Antibody variants against 6-pyruvoyl tetrahydrobiopterin synthase

The target is 6-pyruvoyl tetrahydrobiopterin synthase from Dictyostelium discoideum. The site centres on a helix and the loop that follows it, where hydrophobic and charged side chains lie close together.

Target sequence: MSRTVILTRREVFSSSHRLYSDKLSLEENKKIYGKCINSHGHNYVLEVSIKGAVKEDIGMFMNITELKEILKEKVMDKLDHKNLENDVPELKGIVTTTENLSIFIWDQLFPSLKDFLYEVKILETENNFVVYRGE

Starting antibody Fv: VH: QVQLVQSGAEVKKPGASVKVSCKGSGYAFANYFVHWVRQAPGQRLEWIGEIYPKTDDKKYNQKFKGRVTLTVDISASTAYMELSSLRSEDTAVYYCARIPNIKEFNIWGQGTLVTVSS VL: DVVMTQSPLSLPVTPGEPASISCRSSQSLAELSFVSTLNWYLQKPGQSPQLLIYGISNRASGVPDRFSGSGSGTDFTLKISRVEAEDVGVYYCMQLGADTYTFGQGTKVEIK

Co-folded model of the target and the binder:
Amino acid sequence: MSRTVILTRREVFSSSHRLYSDKLSLEENKKIYGKCINSHGHNYVLEVSIKGAVKEDIGMFMNITELKEILKEKVMDKLDHKNLENDVPELKGIVTTTENLSIFIWDQLFPSLKDFLYEVKILETENNFVVYRGE
Amino acid sequence: QVQLVQSGAEVKKPGASVKVSCKGSGYAFANYFVHWVRQAPGQRLEWIGEIYPKTDDKKYNQKFKGRVTLTVDISASTAYMELSSLRSEDTAVYYCARIPNIKEFNIWGQGTLVTVSS
Amino acid sequence: DVVMTQSPLSLPVTPGEPASISCRSSQSLAELSFVSTLNWYLQKPGQSPQLLIYGISNRASGVPDRFSGSGSGTDFTLKISRVEAEDVGVYYCMQLGADTYTFGQGTKVEIK
């Protein structure tokens, strides 16, 4: 009987953005998002967790270097040192809230990690974070 | 309940194309791969390809590359498989499916018989 | 391409007796990719395939505990501890990889 683990990789990326919905008037945007309608930036902390069984003949679930490379290609290269509205075509038309960013990152990772993908956690600040589990 | 429901049987001539639809309900359709698998009479199951609706990521069995096109309509919760340049060897039941790696989320459509005859 | 080879291809059984189906891959699944795994399906006459075992050894919901899967590397086994009449049909192993998915030839289980 194999034992199940959750393997987590943590990365940091820096992006600038603003919160603005094309579906709302300027007045509605200002009322809802306040100062966040202006360009600003965050140092995001990303934690990606995968869940799976330890393979008894090799003693591991996954090589952690493989997870690092997947995160680099699918997330870091696309988002780090980028403006989310101007530099990330896949985010066009999406309000770049931390919630939507967590869902976007999940969707970028799922083709590679498949149903082993367990959780995406993003810390926007030290005190504020979002967890998405694919629901 | 959770379902994949496919379009009805088709009869085609060699050289034509066929497009089979697969409508998902009862689950978050766009969040999971849709796989396509076929079974010719008396033969093993054969994987055709997969599509991930949210990013349009696709992979095809190399045997069918150039003849198969997978698409999705997220708003209709429907996947499509189009197979072109049909031959008599393409006569088979075609299935759409969700196929799990480690979670048990598995569902298969009822199958669509495609008959290719002159 | 990963080739999956099942044996036996035909398995006549007496109800109440055990049955065992072998599935061998042409390449080690552990060495291909961390996402590589193996599922077992039962296709009853006139029906779509039904999942029995996923991820080598996990029984799907509603599958009786008389079914078990095991194996590693290139060699995988489905066991039925006590065959019942409802277990007739064609059993397939399926290799799931990063880029391709392949089925074995099938094993037809029938009551003798």

All structures and binding outcomes here are computed predictions, with no measurements behind them. Heavy- and light-chain residues carry the prefixes H: and L:, target residues carry none, and each chain is numbered sequentially.

Initially, H:F33 and H:Y52 lie against F110 and P111, while H:E50 and H:K54 form salt bridges with K114 and D107, respectively. The CDR-H3 backbone hydrogen-bonds to D115, and L:F34 sits among F61, M62, L113 and F116. Each round is compared with the template, the best design so far.

Round 1 changes N to Y at position H:101 and I to T at position H:102, in CDR-H3. The pair is predicted to be advantageous and enters the template. Both positions keep their backbone hydrogen bonds to D115. The tyrosine, L:V35 and the L:A98 backbone all newly engage K114, which may explain the gain.

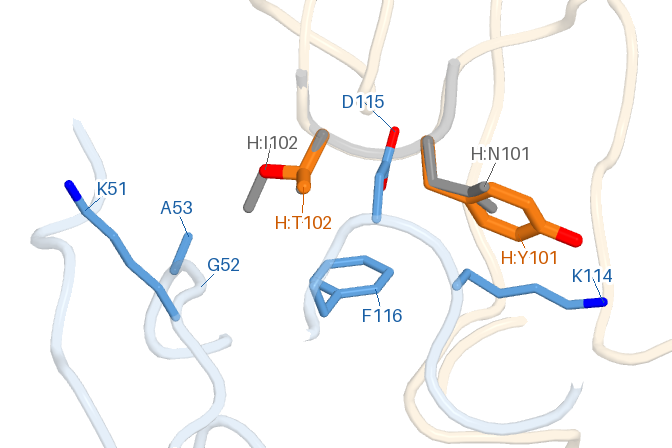
The H:101 and H:102 changes near K114, D115 and F116, with old side chains gray, new ones orange and target residues blue. In every panel, a dashed line is a polar contact in that particular model; only those that persist from model to model count as bonds in the text.

Round 2 changes F to W at position H:33 and T to K at position H:102. The predicted effect is neutral, so the template stays. In CDR-H1, the tryptophan trades contact with F110 for a hydrogen bond to the P111 backbone. The lysine reaches K51 and keeps the backbone bond to D115, which seems compatible with quite different side chains.

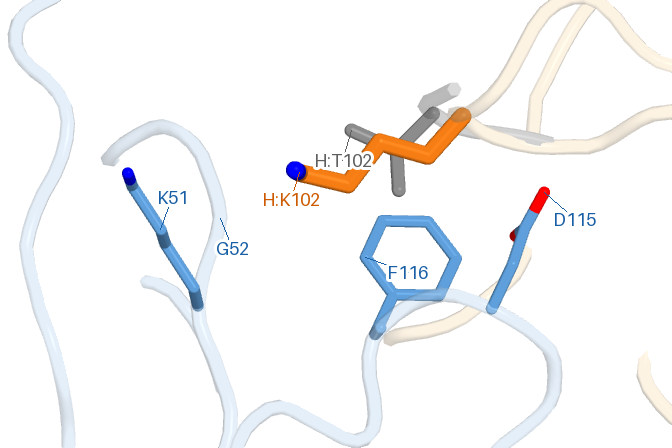
T to K at position H:102, near K51, D115 and F116.

Round 3 combines N to K at position H:31, D to E at position H:57 and Y to Q at position H:101. This set is predicted to be damaging and is dropped. H:K31 hydrogen-bonds to the backbone of G134 and E135, and H:E57 forms a salt bridge with K74. However, the backbones of H:T102 and H:K103 lose their bonds to D115, possibly outweighing those gains.

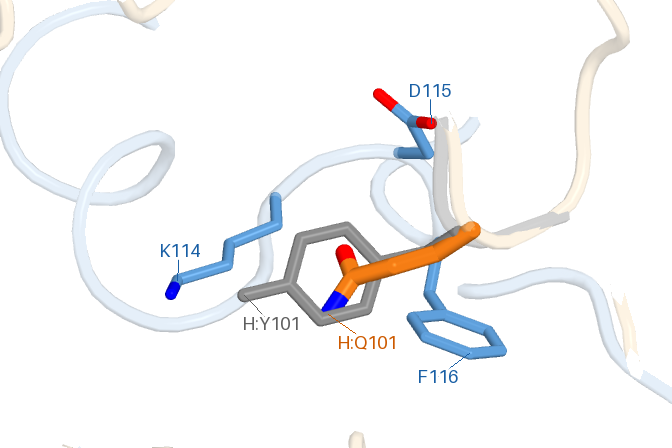
Y to Q at position H:101, beside K114, D115 and F116.

In round 4, Y to V at position H:52 and K to Y at position H:103 are predicted to be tolerated, leaving the template unchanged. The smaller valine in CDR-H2 retains F110 but no longer reaches D107 or P111. H:Y103 rests against D115 without the former backbone bond, and a new salt bridge from H:R98 to D115 may compensate.

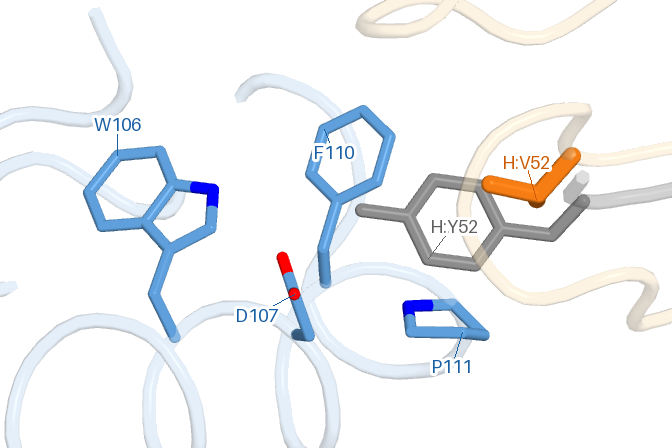
Y to V at position H:52, near D107, F110 and P111.

Round 5 pairs F to W at position H:33 with V to I at position L:35. The pair is predicted to be damaging and is not kept. The tryptophan again exchanges F110 for a bond to the P111 backbone, while isoleucine touches K114 and F116 as valine does. These contacts do not clearly explain the difference from round 2.

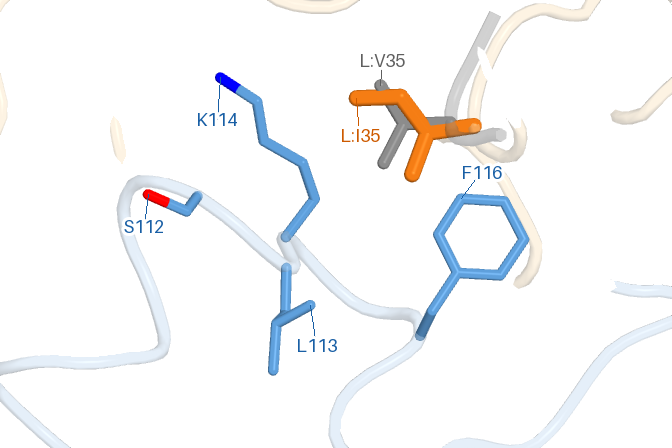
V to I at position L:35, near L113, K114 and F116.

Round 6 changes F to L at position H:33, D to E at position H:57 and P to T at position H:100. Predicted to be advantageous, this variant becomes the template. The leucine only grazes F110 and P111, and the threonine, like proline, hardly meets D115. Glutamate, one carbon longer than aspartate, reaches K74 to form a salt bridge. H:Y52 also gains a hydrogen bond to D107, and H:K59 one to the P111 backbone. These polar contacts may contribute, but no single change can be credited.

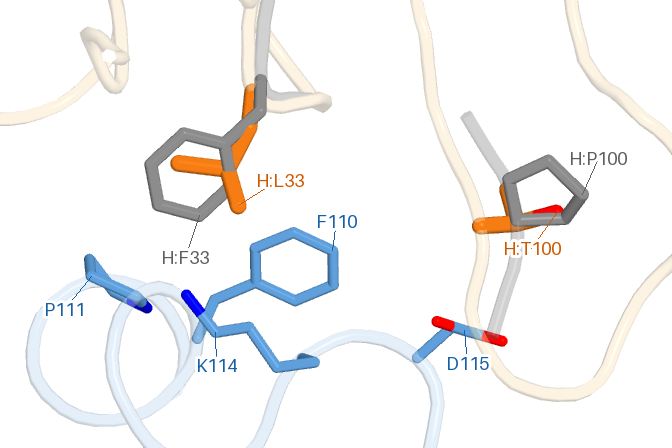
The H:33 and H:100 changes, with F110, P111, K114 and D115.

Round 7 introduces K to Y at position H:103, S to H at position L:33 and F to K at position L:34. The result is predicted to be slightly damaging, and the template stands. H:Y103 adds contact with D115, and the L:33 hydrogen bond moves from E66 to N63. Lysine at L:34 touches only E66, giving up the ring's contacts with I50, F61, M62, L113 and F116. A charged side chain probably suits that hydrophobic patch poorly.

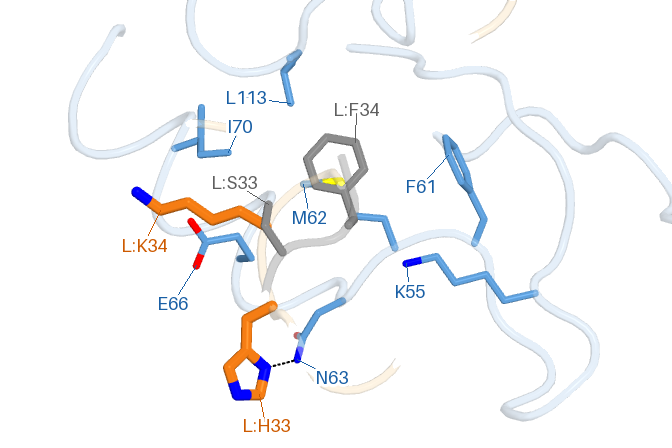
The L:33 and L:34 changes, near F61, M62, N63 and E66.

Round 8 changes N to K at position H:31, Y to Q at position H:101, E to P at position H:104 and F to T at position H:105. Together they are predicted to be slightly advantageous and are carried forward. Where asparagine barely reaches the target, H:K31 hydrogen-bonds to the backbone of the terminal E135. H:Q101 keeps K114, F116 and the backbone bond to D115, while H:104 and H:105 make no lasting contact before or after. The first two changes also occur in round 3, so their effect may depend on context.

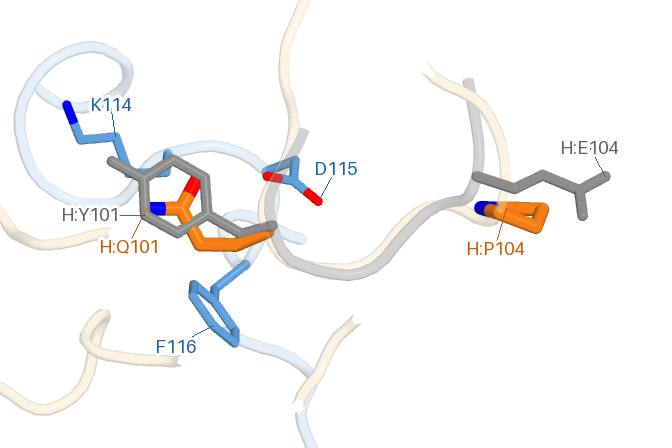
The H:101 and H:104 changes, with K114, D115 and F116.

Round 9 combines K to Y at position H:54, K to W at position H:59, S to Y at position L:36 and N to P at position L:58. The set is predicted to be severely damaging and is discarded. H:Y54 still touches D107 but cannot form the salt bridge, and H:W59 lies against P111 without lysine's hydrogen bond. The bridge from H:E57 to K74 also disappears. L:Y36 gains contact with K55, and L:58 stays off the interface. The lost polar contacts of CDR-H2 are a plausible cause, though not an isolated one.

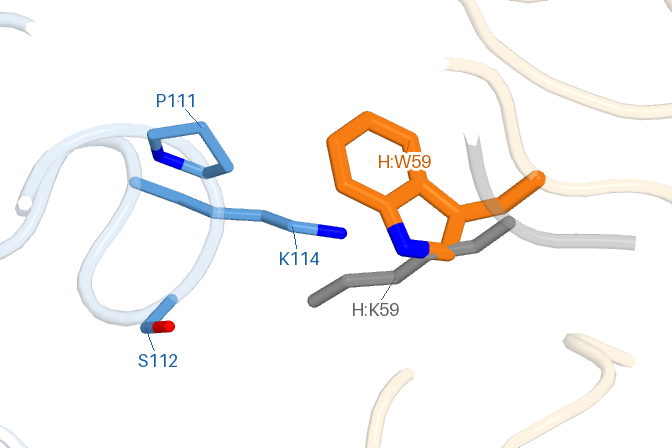
K to W at position H:59, near P111, S112 and K114.

In round 10, K to R at position H:31, E to D at position H:57 and F to I at position L:34 are predicted to be tolerated, without displacing the template. Arginine keeps the bond to E135, while aspartate loses K74. The isoleucine retains M62 and E66 and exchanges I50 and L113 for N63, L67 and I70, suggesting that another hydrophobic side chain can serve here.

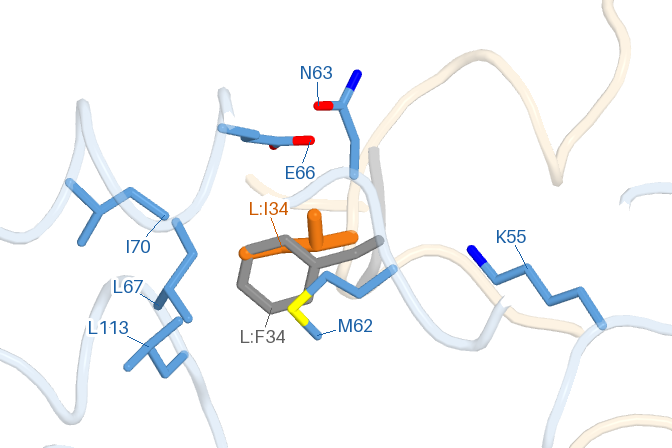
F to I at position L:34, among M62, E66, L67 and I70.

Round 11 changes E to V at position H:57 and S to Q at position L:36. The prediction is neutral and neither is kept. Valine retains P111 but loses the K74 salt bridge, which therefore appears dispensable. L:36 gives up only a marginal contact with K55.

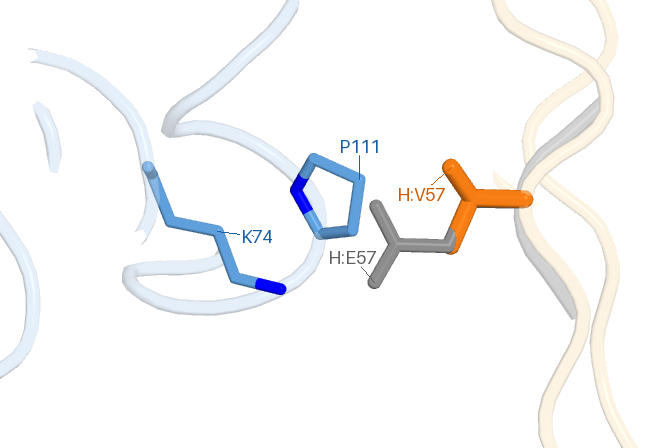
E to V at position H:57, with K74 and P111.

Round 12 changes K to N at position H:31 and L to I at position H:33. The pair is predicted to be tolerated, and the template remains. Isoleucine meets F110 as leucine does, while asparagine loses the hydrogen bond to E135 at little apparent cost.

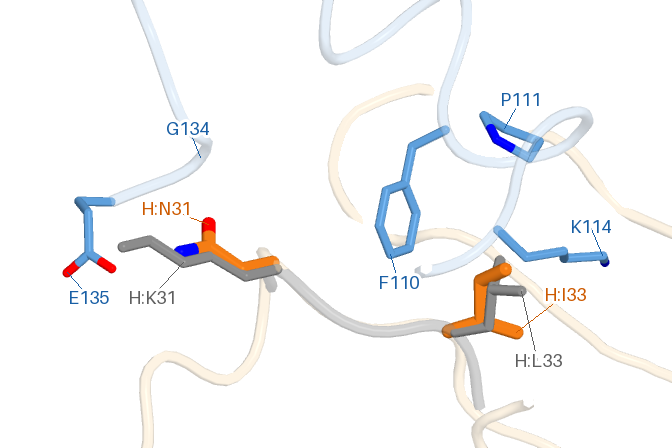
The H:31 and H:33 changes, near F110, G134 and E135.

Round 13 repeats both changes from round 12 and adds Q to Y at position H:101 and A to R at position L:98. This too is predicted to be tolerated and is not adopted. H:N31 and H:I33 behave much as before, and tyrosine reproduces glutamine's contacts. In CDR-L3, the arginine reaches I70 and S112 and forms a salt bridge with E66, perhaps offset by loss of the bridge from H:K54 to D107.

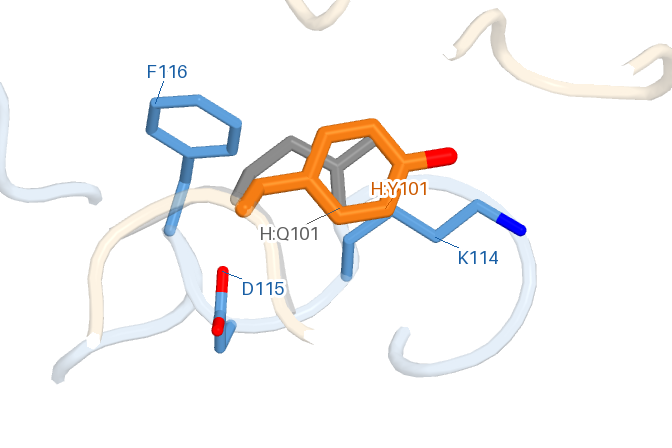
Q to Y at position H:101, beside K114, D115 and F116.

Round 14 changes N to D at position H:106, D to N at position L:99 and T to S at position L:100. The predicted effect is neutral, so the template holds. None of these positions has a stable target contact in either form, consistent with the outcome.

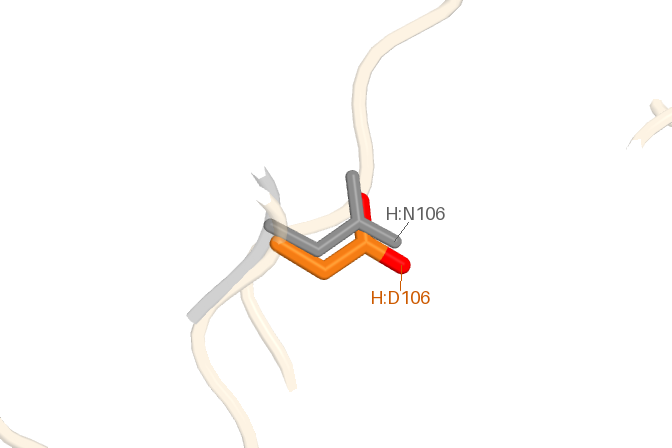
N to D at position H:106, with no target residue close enough to show.

Round 15 restores starting residues through E to D at position H:57, T to P at position H:100 and Q to N at position H:101. The reversions are predicted to be tolerated but are not kept. The K74 bridge is lost and proline only brushes D115, while asparagine preserves the contacts with K114, D115 and F116.

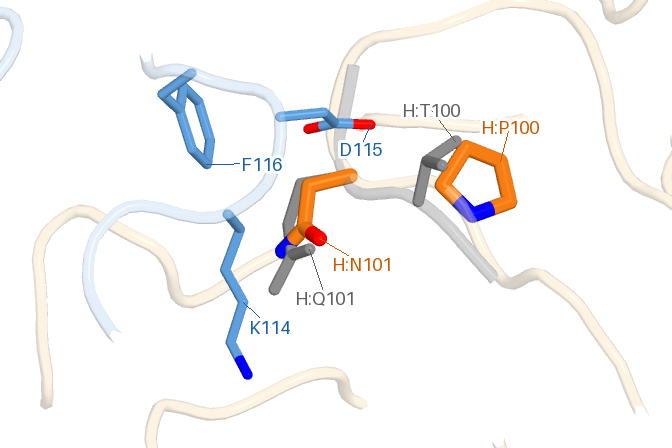
The H:100 and H:101 changes, near K114, D115 and F116.

The best design is the round 8 template, which is predicted to be far better than the start and has a confidently modelled interface. Its new residues are H:K31, H:L33, H:E57, H:T100, H:Q101, H:T102, H:P104 and H:T105.

Final sequence: VH: QVQLVQSGAEVKKPGASVKVSCKGSGYAFAKYLVHWVRQAPGQRLEWIGEIYPKTDEKKYNQKFKGRVTLTVDISASTAYMELSSLRSEDTAVYYCARITQTKPTNIWGQGTLVTVSS VL: DVVMTQSPLSLPVTPGEPASISCRSSQSLAELSFVSTLNWYLQKPGQSPQLLIYGISNRASGVPDRFSGSGSGTDFTLKISRVEAEDVGVYYCMQLGADTYTFGQGTKVEIK

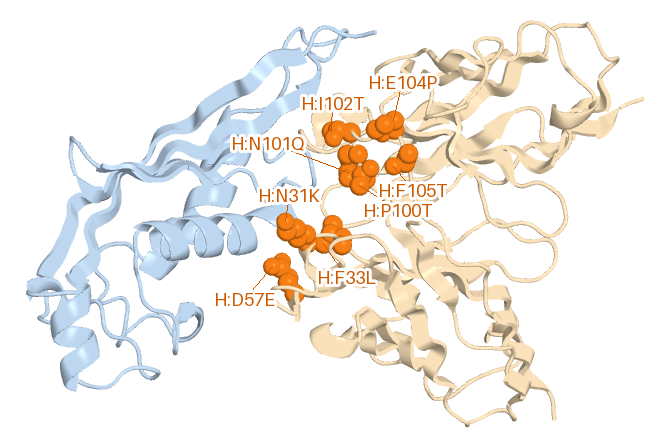
The final complex, with the target pale blue, the binder pale orange and side chains that differ from the start as orange spheres.

The predictions favor a binder that surrounds the stretch from D107 to F116. In CDR-H3, H:101 and H:102 supply backbone bonds to D115 and contact with F116, with Q, Y or N able to serve at H:101 and T or K at H:102. CDR-H2 supplies complementary charges, H:E50 for K114 and H:K54 for D107, along with hydrogen bonds from H:Y52 and H:K59. Hydrophobic side chains suit H:33 (L or I against F110) and L:34 (F or I against M62). The contacts from H:31 to E135 and H:57 to K74 appear optional.

The predictions disfavor sets that replace both H:K54 and H:K59 with aromatics, put lysine at L:34, or pair H:W33 with L:I35. Because every round combines changes, these preferences for individual positions remain inferences.